Scientist: What surface does this minibinder cover on its target, a bacterial nucleotidyl transferase of the AbiEii/AbiGii toxin family?

Colleague: It covers a hydrophobic patch formed by helices, loops and a strand, with charged side chains around the rim. Every structure and outcome we discuss is predicted, and none comes from a binding measurement.

Scientist: The target sequence is: MSDQKNSLLEIVNVLNSKGVDYIIAGGVAVVLQGVERLTMDLDAAVSLEKENVERFLEAMKDLSLEPRLPVSPESLLDTEKIKIMCEEKNALVFTFVDPQSPIRQVDFFLSSELSYESLKNDFEEMDIGGQKIKVLTKKKLVELKLRVNPMRDKDLSDIKELQKRILDDEKQ

The starting binder, 71 residues long, is: MSEAEREARAELEREMIDAFLLIFDAVRKKQGLKNVRELFDYMGMSRESFERVFGPADRKRLDEWERRTFG

The predicted pose of the binder on its target:
């Protein structure tokens, strides 16, 4: 009998068990809002309160997820280092990955525009595998994708599909 | 492609299917959808398009999930 792990559920379970406050964004949020895409990278806006980041880092250790780049993950506890990574190194995310299972990946947003504080009023709650999660609204996803420069074909497709569902929801 | 690469691809595909079924369950609950047809209509999918992406063996996993989820 295979004890097949579900990487997304495993990640969510550990984040929630540690009490991490985060908002799911990016491609997984798009799929959770009903748009077909083949993407399983978990992009998250994580509250930058020090204790919350400490709980997030403990979750990454429990999941055996490692920084993709040779940068100490404890840098995420320091808002000046976050600013440097984003503004000077052009890093939009800090990626944690399992080198042996690439679907097991968590991206921590670094930019202020994608920060928890900027997004905290633009999520809705969903249930995934018995776990409560916060997922960006369709409208906020569209807003963020419209700012992508240069805009990619997949972003245009996502915008069109999300807008259809926003209109459908408003007819309810 | 080496045997190790083939095995890694198969494992990744299995993990992706499991993740998609989990997401399907989240979406159907959030939107109040009553069966796979309604879910796939909402998501712009079909059983045929699902099978094209994931293959016939994964269609059985979808059918099993449908039975467990919707009865």
């Amino acid at each position: 009998m295979s004890d097949q792990k579900n990487s997304l559920l495993e990640i969510v379970n550990v984040l929630n068990s540690k009490g991490v406050d985060y908002i799911i964004a990016g491609g997984v949020a798009v799929v959770l809002q009903g748009v077909e895409r083949l993407t399983m990278d978990l992009d998250a806006a994580v509250s930058l309160e020090k204790e919350n980041v400490e709980r997030f880092l403990e979750a990454m250790k429990d999941l055996s997820l490692e920084p993709r780049l040779p940068v100490s993950p404890e840098s995420l506890l320091d808002t000046e280092k976050i600013k440097i990574m984003c503004e000077e190194k052009n890093a939009l995310v800090f990626t944690f990955v399992d080198p042996q299972s690439p679907i097991r990946q968590v991206d921590f947003f670094l930019s202020s525009e994608l920060s928890y504080e900027s997004l905290k009023n633009d999520f809705e709650e969903m249930d995934i595998g018995g776990q409560k999660i916060k997922v960006l609204t369709k409208k906020k996803l569209v807003e963020l994708k419209l700012r992508v420069n240069p805009m990619r074909d997949k972003d245009l497709s996502d915008i069109k599909e999300l807008q259809k569902r926003i209109l459908d929801d408003e007819k309810q | 492609m080496s045997e190790a690469e083939r095995e890694a691809r198969a494992e990744l595909e299995r993990e992706m299917i499991d993740a998609f079924l989990l997401i399907f369950d989240a979406v159907r609950k959030k939107q109040g959808l009553k069966n796979v047809r309604e879910l796939f209509d909402y998501m712009g999918m079909s059983r045929e398009s699902f099978e094209r992406v994931f293959g016939p063996a994964d269609r059985k996993r979808l059918d099993e999930w449908e039975r467990r989820t919707f009865g």

What does the binder substitution Arg61→Phe do?

Colleague: By the model, it leaves the design about as likely to bind. Neither side chain at this helix 4 position keeps in contact with the target, and the starting design remains the current lead.

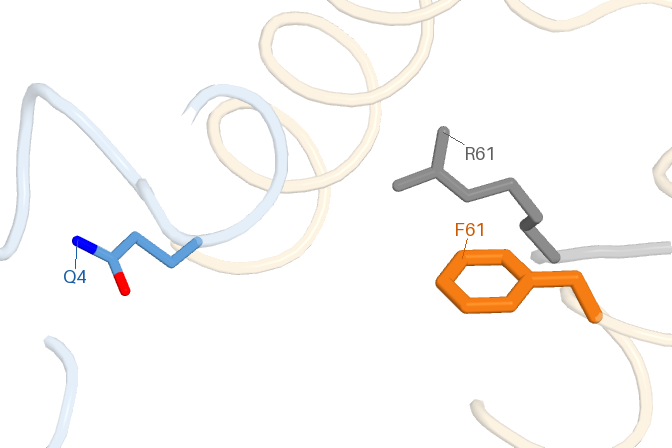
Arg61→Phe is shown with the old side chain in gray, the new one in orange and target Gln4 in blue. Here and below, any dashes link polar atoms that lie close in one sampled model; some don't hold up in repeat predictions, and the text doesn't count them.

Scientist: How about Phe20→Ile together with Ile23→Thr, in helix 1?

Colleague: That variant is far less likely to bind, by the model. In the current lead, Phe20 rests on target Leu38 and Met40, and Ile23 on target Leu8, Val31 and Leu32. The variant cannot be placed reliably. A polar threonine may suit that greasy surface poorly, but the trial does not separate the two substitutions.

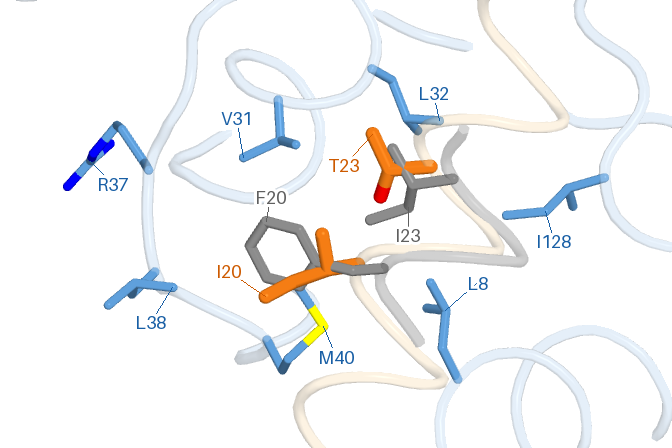
Phe20→Ile and Ile23→Thr are overlaid on the earlier pose, with target Leu8, Val31, Leu32, Leu38 and Met40.

Scientist: And Tyr42→Val, in helix 2?

Colleague: The model makes binding far less likely. Tyr42 lies against target Gly34 and Arg165, with a hydrogen bond to Lys138 and a backbone hydrogen bond to Arg165. With valine, the binder's position becomes uncertain, perhaps because a short, branched side chain cannot span what the ring covers.

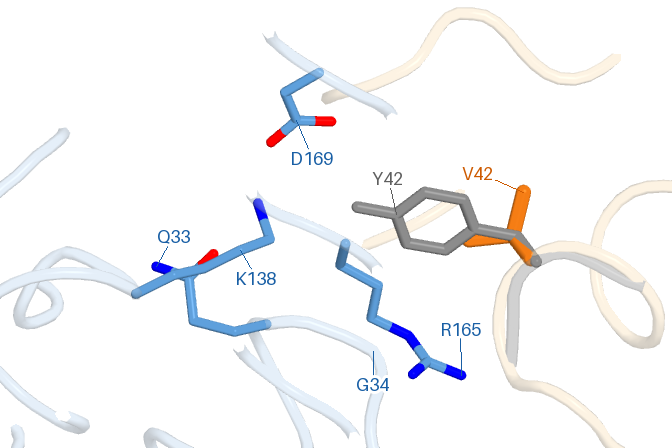
Tyr42→Val is overlaid on the earlier pose, with target Gly34, Lys138 and Arg165.

Scientist: What comes of Glu15→Ile, in helix 1?

Colleague: Predicted binding is again far less likely. Glu15 leans on target Ile103, so a hydrophobic replacement might seem suitable, yet no dependable complex emerges. The carboxylate may suit the polar target residues nearby, though that is an inference.

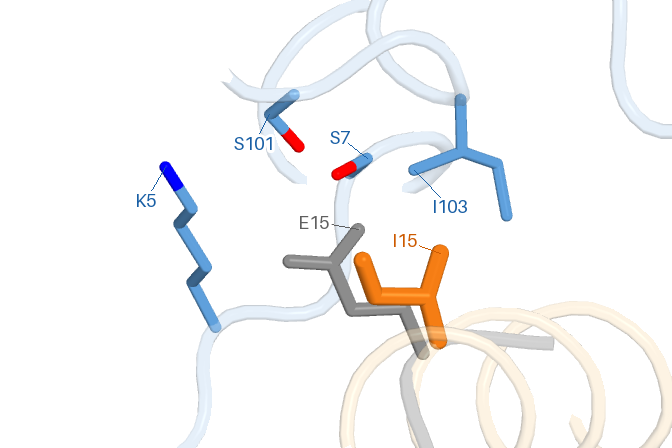
Glu15→Ile is overlaid on the earlier pose, with target Lys5, Ser7, Ser101 and Ile103.

Scientist: What about Tyr42→Lys?

Colleague: This design is far less likely to bind, by the model, and has no trustworthy placement. Lysine has length but no ring, and would bring positive charge near target Lys138 and Arg165. Since neutral valine also fares badly, loss of the tyrosine itself is the simpler explanation.

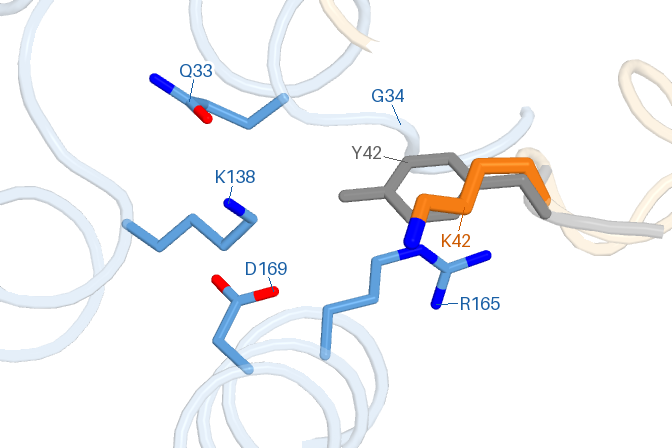
Tyr42→Lys is shown with target Gly34, Lys138 and Arg165.

Scientist: How does Phe24→Gln, in helix 1, fare?

Colleague: It is more likely to bind, by the model, and becomes the current lead. Neither residue holds a steady target contact. Elsewhere, binder Met43 gains contact with target Glu36, while binder Phe20 comes away from Leu38 and Met40. Those shifts do not clearly explain the gain.

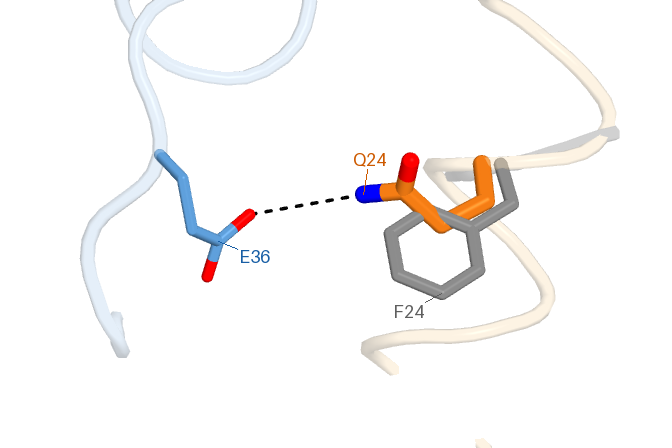
Phe24→Gln is shown with target Glu36.

Scientist: With Gln24 carried forward, what does Phe20→Gly do?

Colleague: It lowers the predicted likelihood of binding. Phe20 now only grazes target Glu36, glycine makes no lasting contact, and binder Val53 loses its contact with target Leu38. Glycine may loosen helix 1, or the ring may help support the binder's fold.

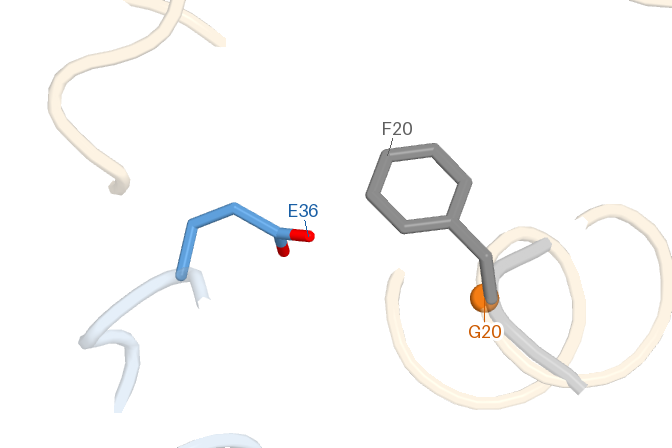
Phe20→Gly is shown with target Glu36.

Scientist: And Ala26→Arg, further along that helix?

Colleague: Binding becomes far less likely, by the model. Ala26 sits against target Ile128, whereas the arginine variant has no well-defined position. A methyl group probably fits this hydrophobic spot in a way that a long, charged side chain cannot.

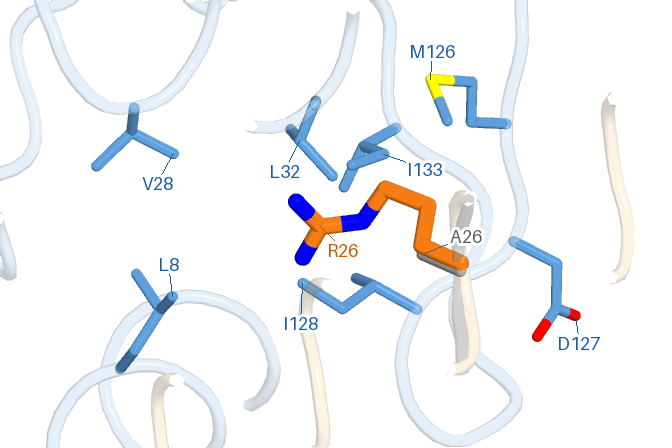
Ala26→Arg is overlaid on the earlier pose, with target Leu32, Met126 and Ile128.

Scientist: What happens with Met16→Gln, also in helix 1?

Colleague: The modelled likelihood of binding is essentially unchanged, so Met16 stays. Methionine touches target Leu38, while glutamine touches Met40 instead, and binder Met43 loses contact with target Glu36. A flexible side chain of similar size seems tolerable here.

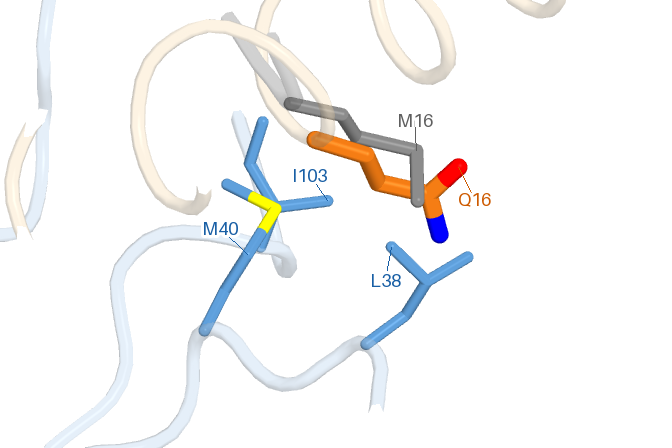
Met16→Gln is shown with target Leu38, Met40 and Ile103.

Scientist: And Met16→Phe combined with Tyr42→Thr?

Colleague: By the model, the pair leaves the design far less likely to bind. In the current lead, Met16 meets target Leu38, and Tyr42 meets target Gly34 and Arg165. The variant's placement is too uncertain to assign contacts. This fits the other tyrosine replacements, but Phe16 could also contribute.

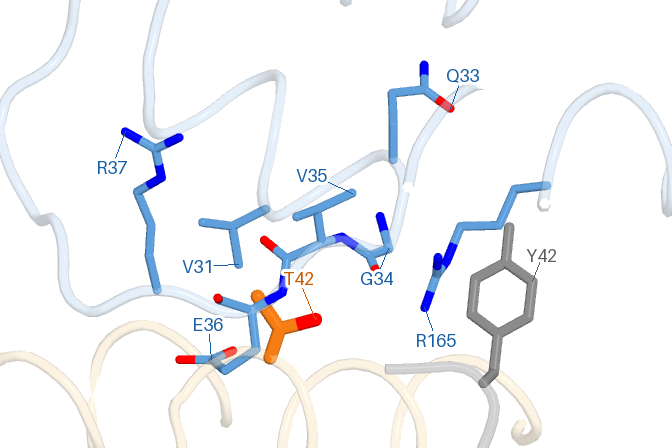
Tyr42→Thr is overlaid on the earlier pose, with target Gly34, Glu36 and Arg165.

Scientist: What does Ala19→Phe do in helix 1?

Colleague: The design is about equally likely to bind, by the model, and the current lead stands. Alanine touches target Met40, and phenylalanine also reaches Leu8 and Thr39. However, binder Ile23 loses its own contact with Leu8, so the ring may simply trade one contact for another.

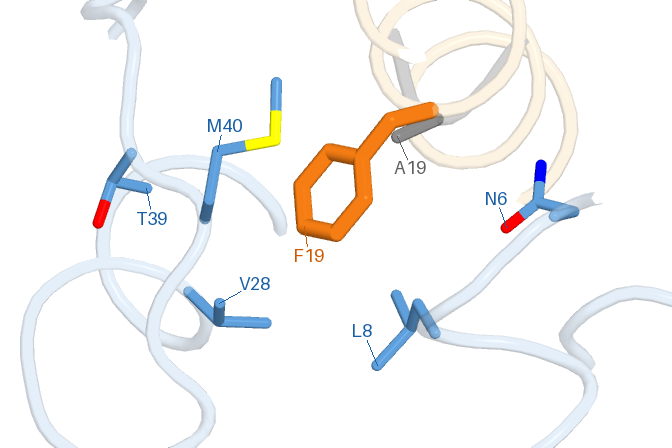
Ala19→Phe is shown with target Leu8, Thr39 and Met40.

Scientist: And Ala19→Ile?

Colleague: That makes binding more likely, by the model, and it joins Gln24 in the current lead. Isoleucine keeps target Met40 and adds Leu8 without displacing binder Ile23. Binder Glu15 also gains contact with target Asn6 and a hydrogen bond to the Ser7 backbone, while binder Lys30 forms a salt bridge with target Glu124. Isoleucine may fill the space without crowding its neighbors.

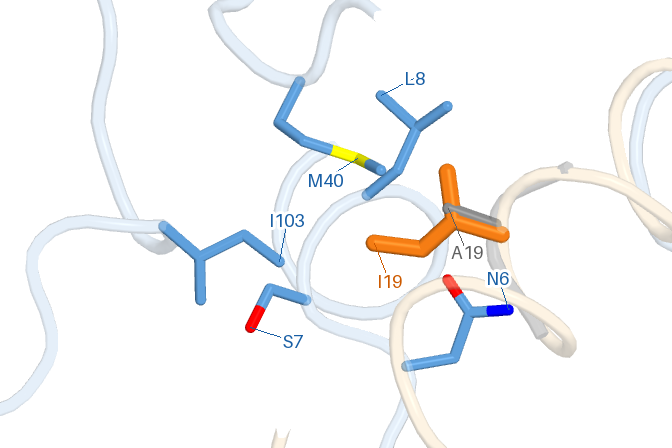
Ala19→Ile is shown with target Asn6, Ser7, Leu8 and Met40.

Scientist: What about Ile23→Leu in helix 1, with Val53→Arg in helix 3?

Colleague: The model finds this variant more likely to bind, and both substitutions enter the current lead. Like isoleucine, Leu23 nestles against target Leu8, Val31 and Leu32. Position 53 exchanges contact with target Leu38 for packing and a salt bridge with Glu36. Meanwhile, binder Glu15 stops packing against target Lys5 and Asn6, as does binder Lys30 against Glu124. The new charge pair is a plausible reason, but neither substitution is tested alone.

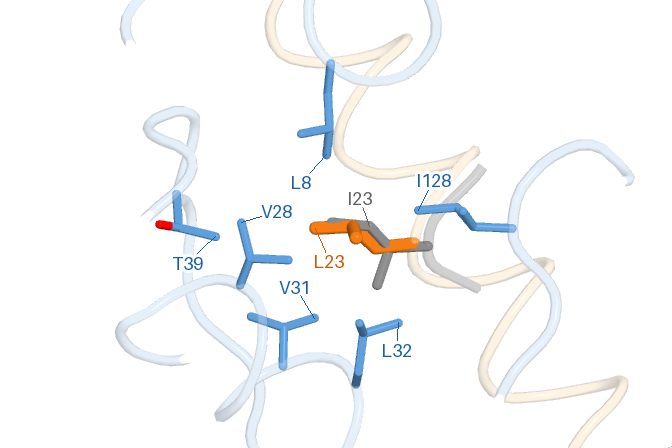
Ile23→Leu is shown with target Leu8, Val31 and Leu32.

Scientist: How does Met43→Lys, in helix 2, fare alongside Arg61→Phe?

Colleague: Together they make predicted binding far less likely. Met43 lies across target Gly34, Val35 and Glu36. Lysine gives up Val35, but hydrogen-bonds to the Gly34 backbone and forms a salt bridge with Glu36. Position 61 still has no steady contact. Binder Tyr42 loses its Gly34 contact and its backbone hydrogen bond to Arg165. Binder Lys30 swaps its hydrogen bond to the target's Glu125 backbone for one to Gln33, and approaches the like-charged Lys138. Those disturbances may outweigh the new bonds.

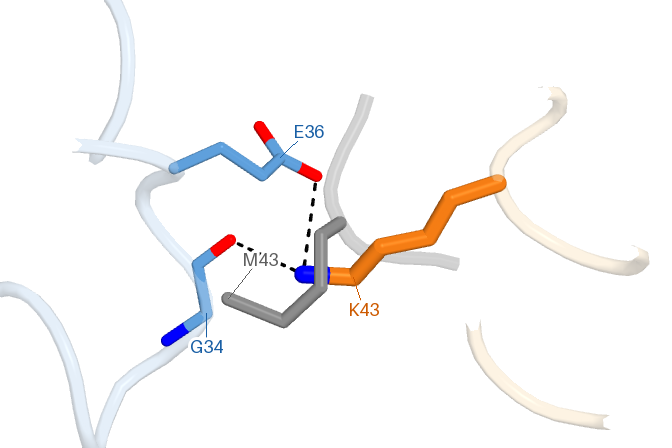
Met43→Lys is shown with target Gly34 and Glu36, with the old binder overlaid on the new pose.

Scientist: What does Lys60→Ala do?

Colleague: It makes no real difference to the modelled likelihood of binding, and is not kept. This helix 4 position has no lasting target contact with either side chain.

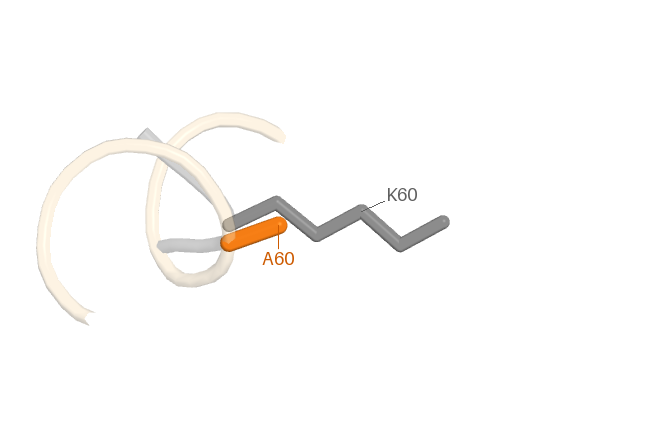
Lys60→Ala is shown, with no target residue near enough to draw.

Scientist: And Met43→Lys by itself?

Colleague: It is less likely to bind, by the model. Lysine retains contact with target Glu36, without a salt bridge here, and loses Gly34 and Val35. Methionine's nonpolar chain probably lies better along this loop. The drop is smaller than with Arg61→Phe included, which contacts at position 61 do not explain.

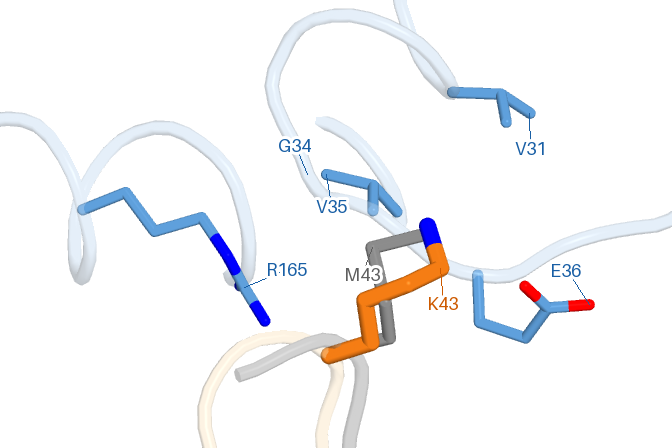
Met43→Lys is shown with target Gly34, Val35 and Glu36.

Scientist: Which design is best overall?

Colleague: It is the one carrying Ala19→Ile, Ile23→Leu, Phe24→Gln and Val53→Arg. By the model, it is far more likely to bind than the start, and its interface is confidently predicted. Its sequence is: MSEAEREARAELEREMIDIFLLLQDAVRKKQGLKNVRELFDYMGMSRESFERRFGPADRKRLDEWERRTFG

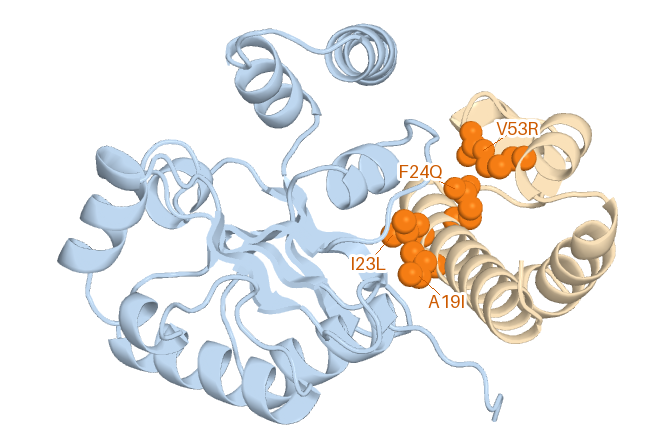
The whole final complex shows the target in pale blue, the binder in pale orange and the substituted side chains as orange spheres.

Scientist: So what does this target want from a binder?

Colleague: The predictions favor a hydrophobic face on helix 1. Binder Leu12, Met16 and Ile19 cover target Ile103, Leu38 and Met40, while binder Leu22, Leu23, Ala26 and Val27 cover the patch around target Leu8, Leu32 and Ile128. Isoleucine does best of the residues tried at 19, and 26 appears to need a small side chain. In helix 2, they favor tyrosine at 42 and methionine at 43, against the target loop around Gly34.

At the rim, the favored design pairs binder Glu15 with target Ser7, and binder Lys29, Lys30 and Arg53 with the target's acidic Asp127, Glu124 and Glu36, respectively. Glutamine is preferred to phenylalanine at 24, despite making no steady contact. The predictions argue against isoleucine at 15, glycine at 20, arginine at 26, lysine at 43 and giving up Tyr42.